Student: A tyrosine on one of the target's helices meets both antibody chains, with lysines nearby. The target is the putative helix-turn-helix domain-containing transposase protein from Bacillota, possibly just one domain, and the binder is an antibody Fv.

The target reads: MIRSIKVRLEPNNKQKTALFGSAGVARWAYNWALEQQEANYKKGGTFIKDGELRKRLTALKQNDPNYQWLYQYSNNITKQAIKDACEAYKKFFKGQARKPRFKSKKRSKPSFYHDTAKIKFRDTHVYLEKVGWVRLSE

The starting Fv, numbered sequentially along each chain, reads: VH: QVQLVQSGPEVKKPGTSMKISCKASGFTFTDYQIQWVRQARGQRLEWIGWIIPDDGETNYAQKFQERVTITRDMSTSTAYMELSSLRSEDTAVYYCAAAREGNPRWQYWGQGTLVTVSS VL: DIQMTQSPSSLSASVGDRVTITCRASQSIDFVLNWYQQKPGRAPKLLIYAADRLQSGVPSRFSGSGSGTDFTLTISSLQPEDFATYYCQQLVDAPWTFGQGTKLEIK

This is the structural model for those sequences.
Amino acid sequence: MIRSIKVRLEPNNKQKTALFGSAGVARWAYNWALEQQEANYKKGGTFIKDGELRKRLTALKQNDPNYQWLYQYSNNITKQAIKDACEAYKKFFKGQARKPRFKSKKRSKPSFYHDTAKIKFRDTHVYLEKVGWVRLSE
Amino acid sequence: QVQLVQSGPEVKKPGTSMKISCKASGFTFTDYQIQWVRQARGQRLEWIGWIIPDDGETNYAQKFQERVTITRDMSTSTAYMELSSLRSEDTAVYYCAAAREGNPRWQYWGQGTLVTVSS
Amino acid sequence: DIQMTQSPSSLSASVGDRVTITCRASQSIDFVLNWYQQKPGRAPKLLIYAADRLQSGVPSRFSGSGSGTDFTLTISSLQPEDFATYYCQQLVDAPWTFGQGTKLEIK
Repeated sequence: MIRSIKVRLEPNNKQKTALFGSAGVARWAYNWALEQQEANYKKGGTFIKDGELRKRLTALKQNDPNYQWLYQYSNNITKQAIKDACEAYKKFFKGQARKPRFKSKKRSKPSFYHDTAKIKFRDTHVYLEKVGWVRLSE
Repeated sequence: QVQLVQSGPEVKKPGTSMKISCKASGFTFTDYQIQWVRQARGQRLEWIGWIIPDDGETNYAQKFQERVTITRDMSTSTAYMELSSLRSEDTAVYYCAAAREGNPRWQYWGQGTLVTVSS
Repeated sequence: DIQMTQSPSSLSASVGDRVTITCRASQSIDFVLNWYQQKPGRAPKLLIYAADRLQSGVPSRFSGSGSGTDFTLTISSLQPEDFATYYCQQLVDAPWTFGQGTKLEIK
């Protein structure tokens, strides 16, 4: 039987900055993917798969200085956010959900996904990619 | 180039079933979503349901859910719509239409199939 | 279900006239609206998608506008082949509903 456990983190100030930045990146990537889908719909194009959008974002990171800040954060954050946006847009086209709304800092609870294969535990700490070893509270 | 060709007109008695085919050509069948609508004489178009040929997923309007089955045959690039327990109010022209998956732009339409339900 | 109401139900016009047809949704559909032309005995033909985007191969005299609940199809200079029935359709929420139609007749 698999169960979820909710634990509280006690990050230092540097780690707090990285965690909040990661949540901001997730929101940004979700909205960026929605923008790509909407522009494509208006051009008469077909649904863009999340893999294709990931390739486009990688090209922007490599070729456009305005996107190089994304290298500070785990690629898994943008990967999952793009996937979530694409799934939301697909349900919309199928008539299974309304057109997805852009996320705002005011309306969205800050959160992000971390790859379970890259999460490590040691005593009273958890390792998060690009954040480091974060202390757990009891 | 892109074509949807439907089966011919049918005359049916109440309580029976009808099944219409919609054969696609000139495009990759798995890239599209096939829609079914009908239009009674002098009335607006009414959506019945869709199929995504790639995985066979369907969605039906609640009005038809107990009586409609939409299927496809990948080897012939053909979608089918079957309506059971026919009534006189099911007399209509039935259309299939196609849009590329994920684009609500219904640009390709079959020629229509008249189904007449009378005793 | 989202109800679509067209106005007028029918319209008489002469070749060369500017024609405007409206479509109102019972709730917001953003810009997810199609316009179709249908001639007797024929399947509908897509004219406009996404409220204001002209479908390939459709003459530029056709244009669409609006967002939210109020939408308009305009034919800038009516041609003999434009006499038909016009339908709007929302594609924001299933069932994807159509307007009752506007029949455009020669005066």

Tutor: That tyrosine is Tyr41. Every structure and outcome here is computed, with no experimental confirmation.

Student: The first candidate is heavy-chain Glu57Asn + light-chain Arg53Ser. Glu57 forms a salt bridge with target Lys94 and a hydrogen bond with Gln96; Arg53 lies against the like-charged target Lys42. Is predicted binding improved?

Tutor: No, it regresses sharply, and no reliable pose emerges. Losing the salt bridge may outweigh any relief from repulsion.

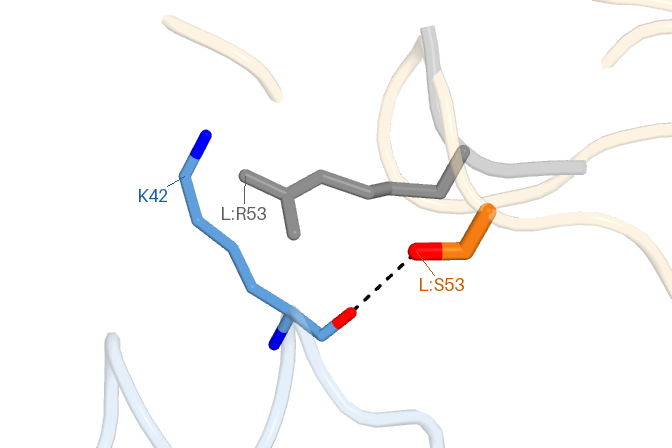
Light-chain Arg53Ser beside target Lys42, with the old side chain gray, the new one orange and target residues blue. These views use one predicted model apiece and draw its polar contacts as dashes; only those that persist from model to model count as bonds in the text.

Student: Take light-chain Gln27Tyr + Trp96His. Gln27 hydrogen-bonds to target Arg98, and Trp96 rests on target Lys94 and Gly95. Is this a worse binder in the model?

Tutor: Yes, far worse, with its placement uncertain. Histidine's smaller ring may cover that loop poorly, though either mutation could be responsible.

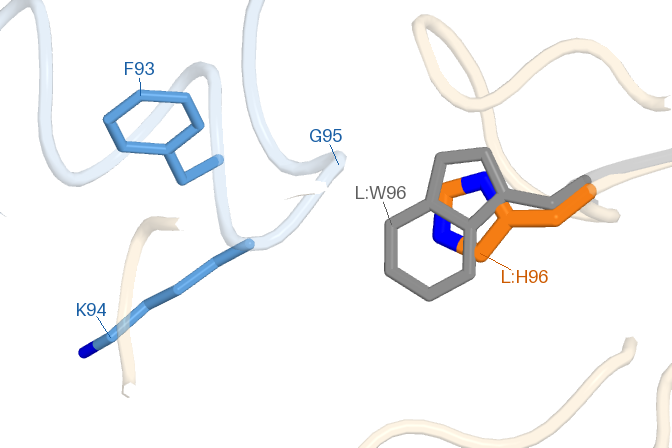
Light-chain Trp96His, laid onto the earlier pose, with target Phe93, Lys94 and Gly95.

Student: In heavy-chain Asn103Gln + Pro104Gly, both old residues touch target Tyr41. Asn103 also bonds to the target's Gly45 backbone, and Pro104 meets its Phe93. Is predicted binding stronger?

Tutor: No, much weaker, with no dependable structure. Glycine probably loosens CDR-H3 and removes its nonpolar contact with the rings.

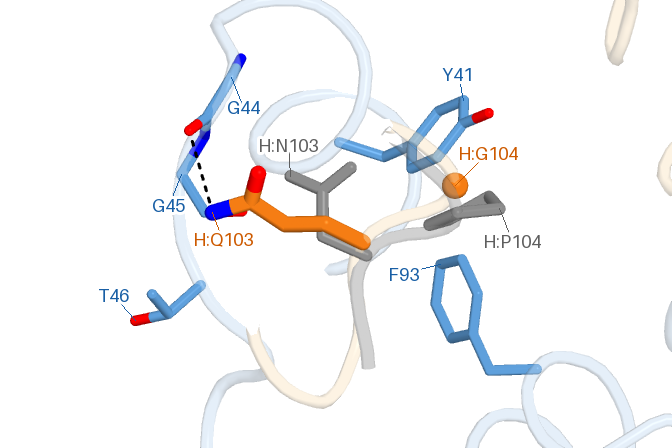
Heavy-chain Asn103Gln + Pro104Gly near target Tyr41, Gly45 and Phe93.

Student: Consider light-chain Tyr49Val + Ala50Leu. Both old residues contact target Tyr41, and Tyr49, in the framework, also packs against and bonds to the backbone at target Lys42 and Gly44. Does the model show an improvement?

Tutor: No, a large regression, and the pose is unresolved. Valine may fall short while leucine crowds its neighbours.

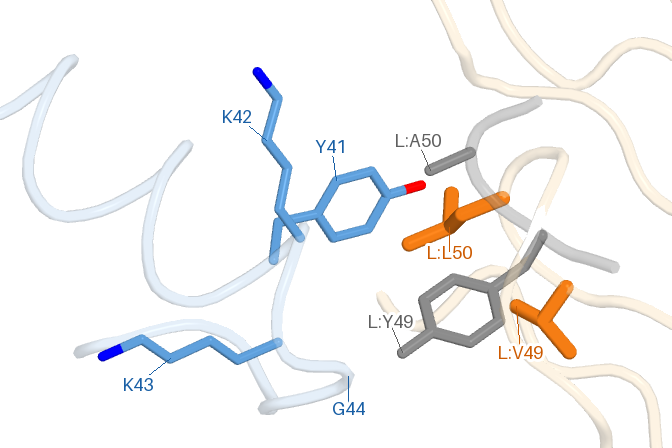
Light-chain Tyr49Val + Ala50Leu beside target Tyr41, Lys42 and Gly44.

Student: Next is heavy-chain Trp50Tyr + Pro104Tyr. Trp50 lies along target Lys94 and bonds to its backbone; Pro104 touches target Tyr41 and Phe93. Is binding expected to be worse?

Tutor: No, about the same, so neither is kept. Tyr50 preserves the Lys94 contacts, while Tyr104 adds target Phe92 and bonds to the backbone there and at Phe93. Hydrogen bonds to target Gly45 and Lys42 disappear, perhaps offsetting the gains.

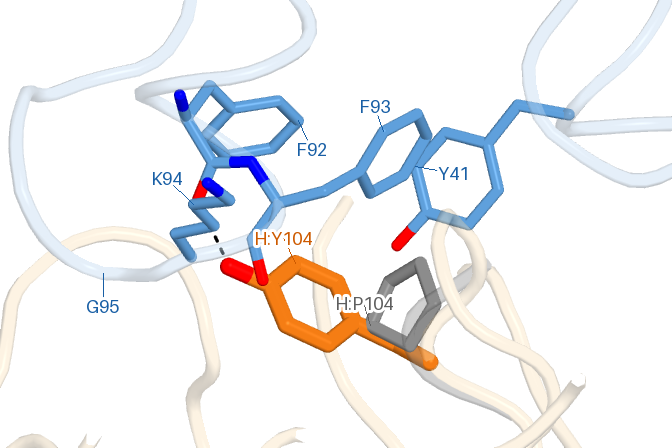
Heavy-chain Pro104Tyr with target Tyr41, Phe92 and Phe93.

Student: Heavy-chain Asn103Ser + Arg105His replaces the residues bonding to the target backbone at Gly45 and Gly44. Is it a stronger binder by prediction?

Tutor: No, equivalent, and it is set aside. Ser103 only grazes those glycines, and His105 rests on Gly44 without the bond. Those bonds seem dispensable, or new contacts with target Lys94 and Lys99 compensate.

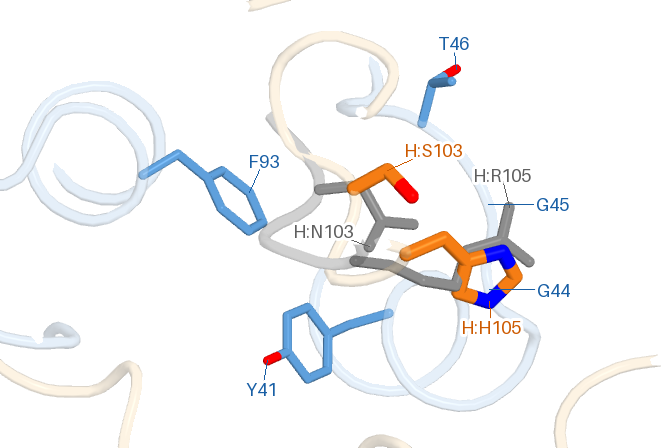
Heavy-chain Asn103Ser + Arg105His near target Tyr41, Gly44 and Gly45.

Student: What about heavy-chain Glu101Asp + light-chain Phe31Lys? Glu101 skims target Thr46 and Phe47, while Phe31 nestles among target Glu38, Tyr41, Lys42 and Lys99. Any predicted improvement?

Tutor: No, a steep decline, without a trustworthy pose. The likelier cause is swapping a well-packed ring for a positive charge between two lysines.

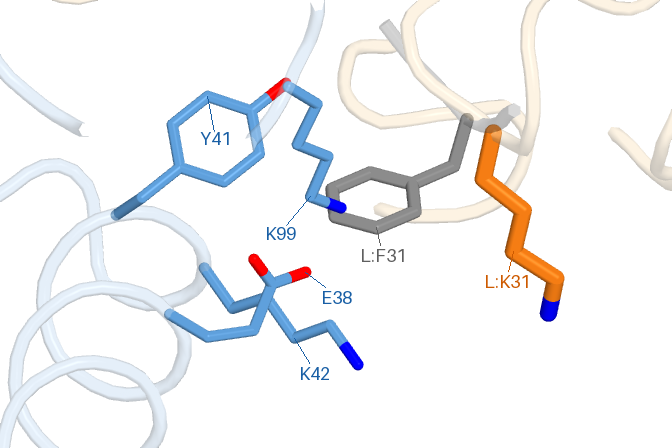
Light-chain Phe31Lys among target Glu38, Tyr41, Lys42 and Lys99.

Student: Now heavy-chain Asn103Asp + light-chain Tyr49Leu. Both old residues touch target Tyr41 and bond to the backbone just beyond it. Is modelled binding worse?

Tutor: Yes, worse. Asp103 merely brushes target Thr46, and Leu49 retains only Tyr41. Losing hold of the target's glycine loop at both positions may explain it.

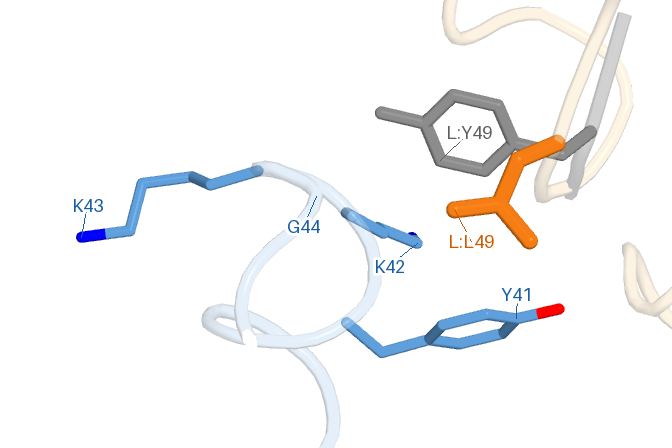
Light-chain Tyr49Leu beside target Tyr41, Lys42 and Gly44.

Student: Light-chain Tyr49Met + Asp93Glu changes that same tyrosine, on target Tyr41, Lys42 and Gly44, and an aspartate that hardly reaches target Arg98. Is predicted binding stronger?

Tutor: Yes, stronger, and this becomes the working design. Met49 spans Tyr41 and Gly44, and Glu93 forms a salt bridge with Arg98, probably through its extra length. Light-chain Arg53 also eases away from the charge of target Lys42. The credit cannot be divided between the two mutations.

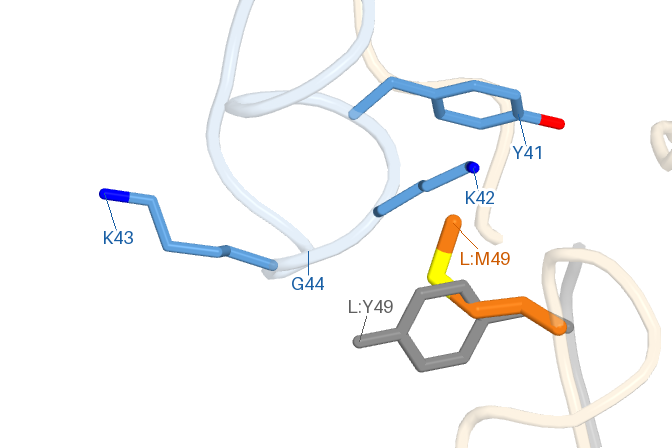
Light-chain Tyr49Met with target Tyr41, Lys42 and Gly44.

Student: From there, take light-chain Asp30Arg + Glu93Lys. Asp30 pairs with target Lys99, though close to target Glu38, and Glu93 pairs with Arg98. Does the prediction improve?

Tutor: No, it falls a long way, and no convincing complex forms. Both attractions presumably become repulsions.

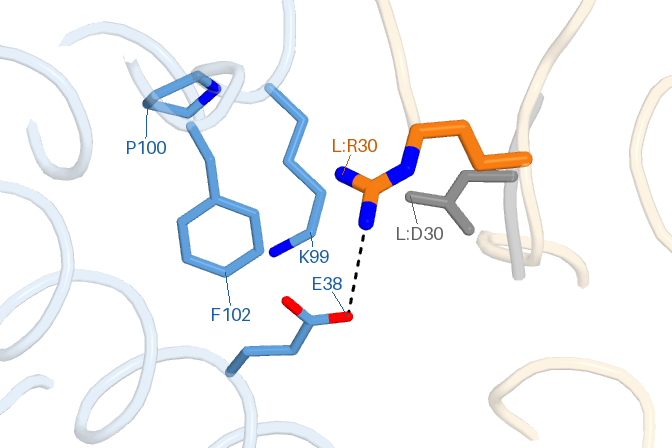
Light-chain Asp30Arg near target Glu38 and Lys99.

Student: In heavy-chain Ile52Met + light-chain Ala50Phe, the old residues just graze target Lys94 and Lys42, respectively. Is this predicted to bind worse?

Tutor: Yes, much worse, with no settled pose. Such light contacts don't explain it, though light-chain position 50 may lack room, as the leucine candidate also suggests.

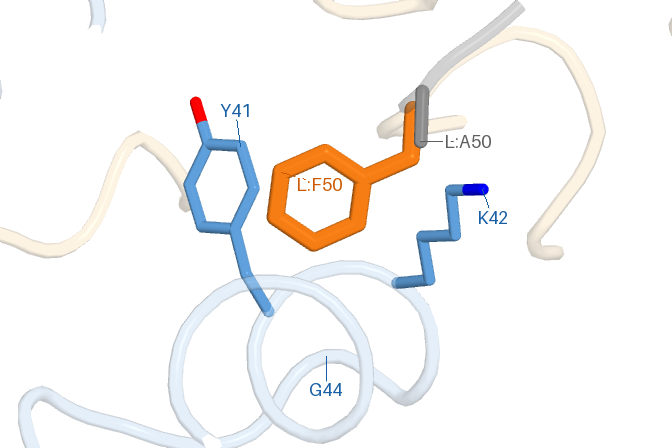
Light-chain Ala50Phe beside target Tyr41, Lys42 and Gly44.

Student: Consider heavy-chain Asn59Thr + light-chain Asp30Glu. In the working design, Asn59 bonds to the backbone of target Lys94, and Asp30 pairs with target Lys99. Is computed binding stronger?

Tutor: No, equivalent, so the working design stays. Thr59 loses the bond, while Glu30 keeps the salt bridge and lies along Lys99. Either acid appears to serve.

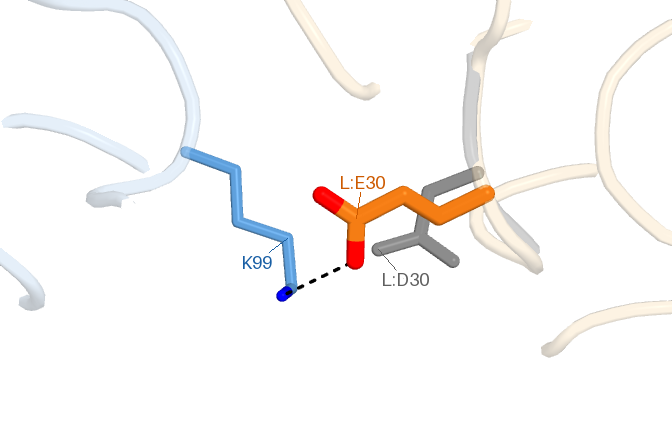
Light-chain Asp30Glu with target Lys99.

Student: Heavy-chain Asn59Gln + light-chain Val32Ile alters that same asparagine on target Lys94, and a valine touching target Tyr41, Phe92 and Lys99. Is an improvement predicted?

Tutor: No, a large regression. Gln59 bonds to the backbone of target Gly95 instead, and Ile32 loses Lys99. Hydrogen bonds to target Phe47 and Arg98 also vanish, suggesting the larger side chains shift the fit.

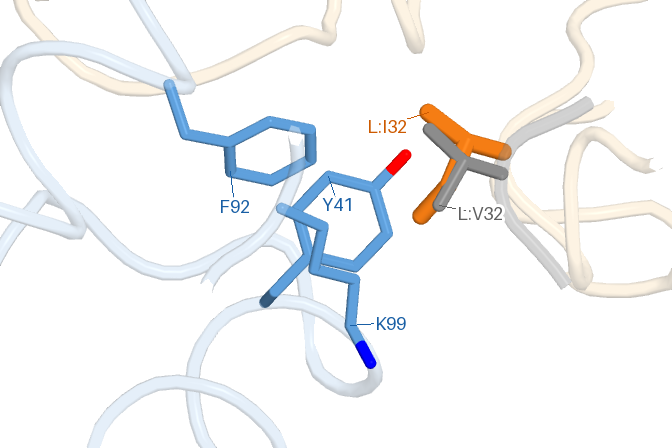
Light-chain Val32Ile with target Tyr41, Phe92 and Lys99.

Student: Next comes light-chain Asp30Tyr + Ala94Pro. Asp30 holds target Lys99, and Ala94 sits on target Gly95. Is it worse in the model?

Tutor: Yes, far worse, and its position is unclear. Tyrosine gives up the salt bridge, and proline may distort CDR-L3.

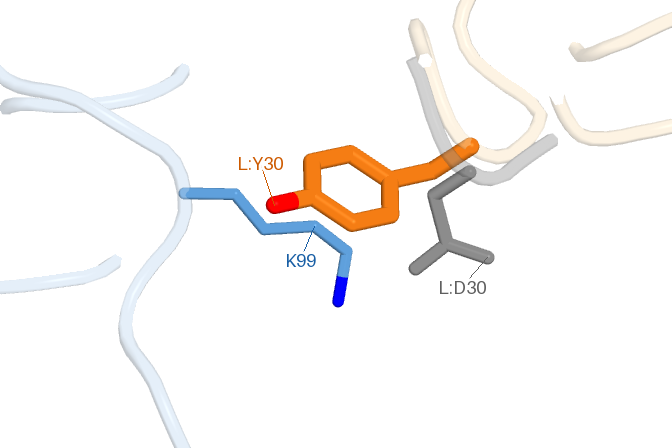
Light-chain Asp30Tyr beside target Lys99.

Student: And light-chain Val32Glu + Val92Trp? Val32 contacts target Tyr41, Phe92 and Lys99, while Val92 leans on target Arg98. Is predicted binding stronger?

Tutor: No, much weaker, even though Glu32 bonds to Tyr41 and pairs with Lys99. Trp92 settles on Lys99, and hydrogen bonds to target Gly44, Phe47 and Arg98 are lost. Burying a charge or adding bulk may cost more than the new bonds repay.

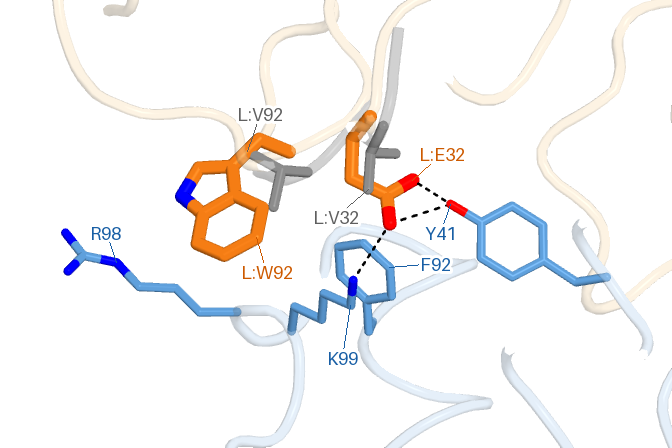
Light-chain Val32Glu + Val92Trp with target Tyr41, Phe92, Arg98 and Lys99.

Student: Take heavy-chain Ile52Phe + light-chain Asp30Leu. Ile52 skims target Lys94, and Asp30 pairs with target Lys99. Does modelled binding improve?

Tutor: No, it drops sharply, leaving no credible pose. Every candidate without an acid at light-chain position 30 fares this way, which implicates the salt bridge, although each carries a second mutation.

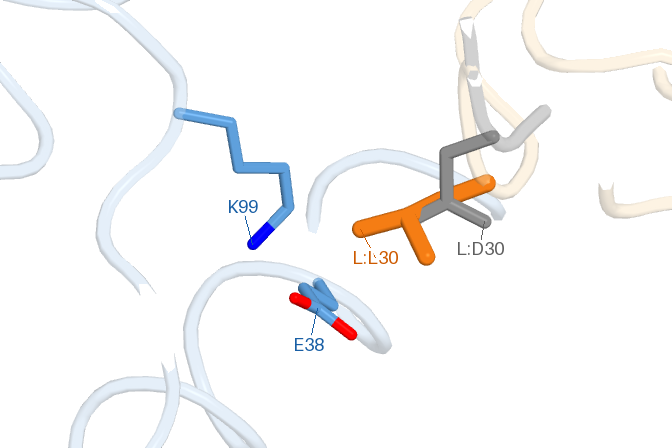
Light-chain Asp30Leu near target Glu38 and Lys99.

Student: Consider heavy-chain Pro104Leu + light-chain Arg53Lys. Pro104 touches target Tyr41 and Phe93, and Arg53 now bonds to the backbone of target Lys42. Is binding expected to be worse?

Tutor: No, it is predicted to be better, and both are kept. Leu104 meets target Tyr41, Phe92 and Phe93, while Lys53 rests on target Lys43. Leucine plausibly fills the aromatic patch better than proline. Tyrosine also reaches all three rings without a net gain, so contact alone is no guarantee, and Lys53 may contribute.

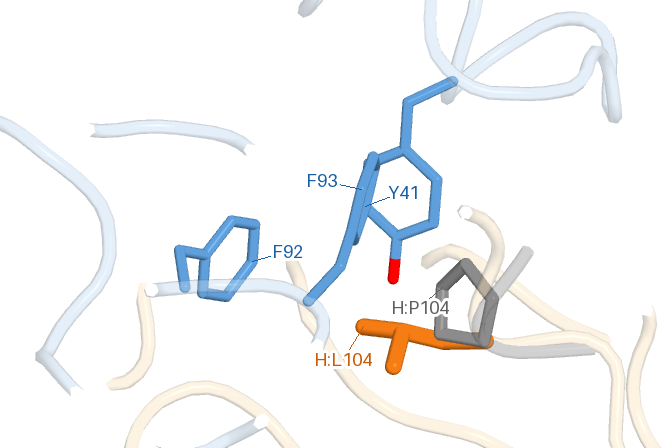
Heavy-chain Pro104Leu with target Tyr41, Phe92 and Phe93.

Student: Which design is best overall?

Tutor: That last one, carrying heavy-chain Pro104Leu and light-chain Tyr49Met + Arg53Lys + Asp93Glu. It is predicted to bind far better than the start, with a confidently modelled interface.

Its sequences are: VH: QVQLVQSGPEVKKPGTSMKISCKASGFTFTDYQIQWVRQARGQRLEWIGWIIPDDGETNYAQKFQERVTITRDMSTSTAYMELSSLRSEDTAVYYCAAAREGNLRWQYWGQGTLVTVSS VL: DIQMTQSPSSLSASVGDRVTITCRASQSIDFVLNWYQQKPGRAPKLLIMAADKLQSGVPSRFSGSGSGTDFTLTISSLQPEDFATYYCQQLVEAPWTFGQGTKLEIK

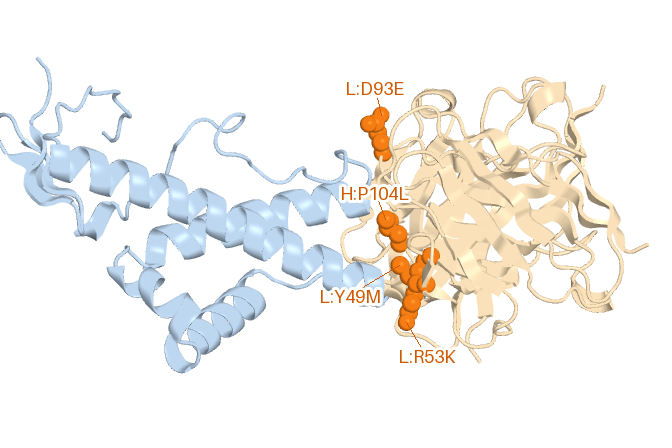
The whole final complex, with the target pale blue, the binder pale orange and side chains that differ from the start as orange spheres.

Student: So what does this target want from a binder?

Tutor: The predictions favor nonpolar cover around target Tyr41, Phe92 and Phe93: leucine at heavy-chain 104, with phenylalanine at light-chain 31, valine at 32 and methionine at 49.

They also favor acids facing the target's basic residues: heavy-chain Glu57 for Lys94, aspartate or glutamate at light-chain 30 for Lys99, and light-chain Glu93 for Arg98. Aromatic side chains at heavy-chain 50 and light-chain 96 flank Lys94.

They disfavor removing or reversing those charges, placing charges at light-chain 31 or 32, glycine at heavy-chain 104, and extra bulk at light-chain 32 or 50. Since mutations come in pairs throughout, each single-position preference remains an inference.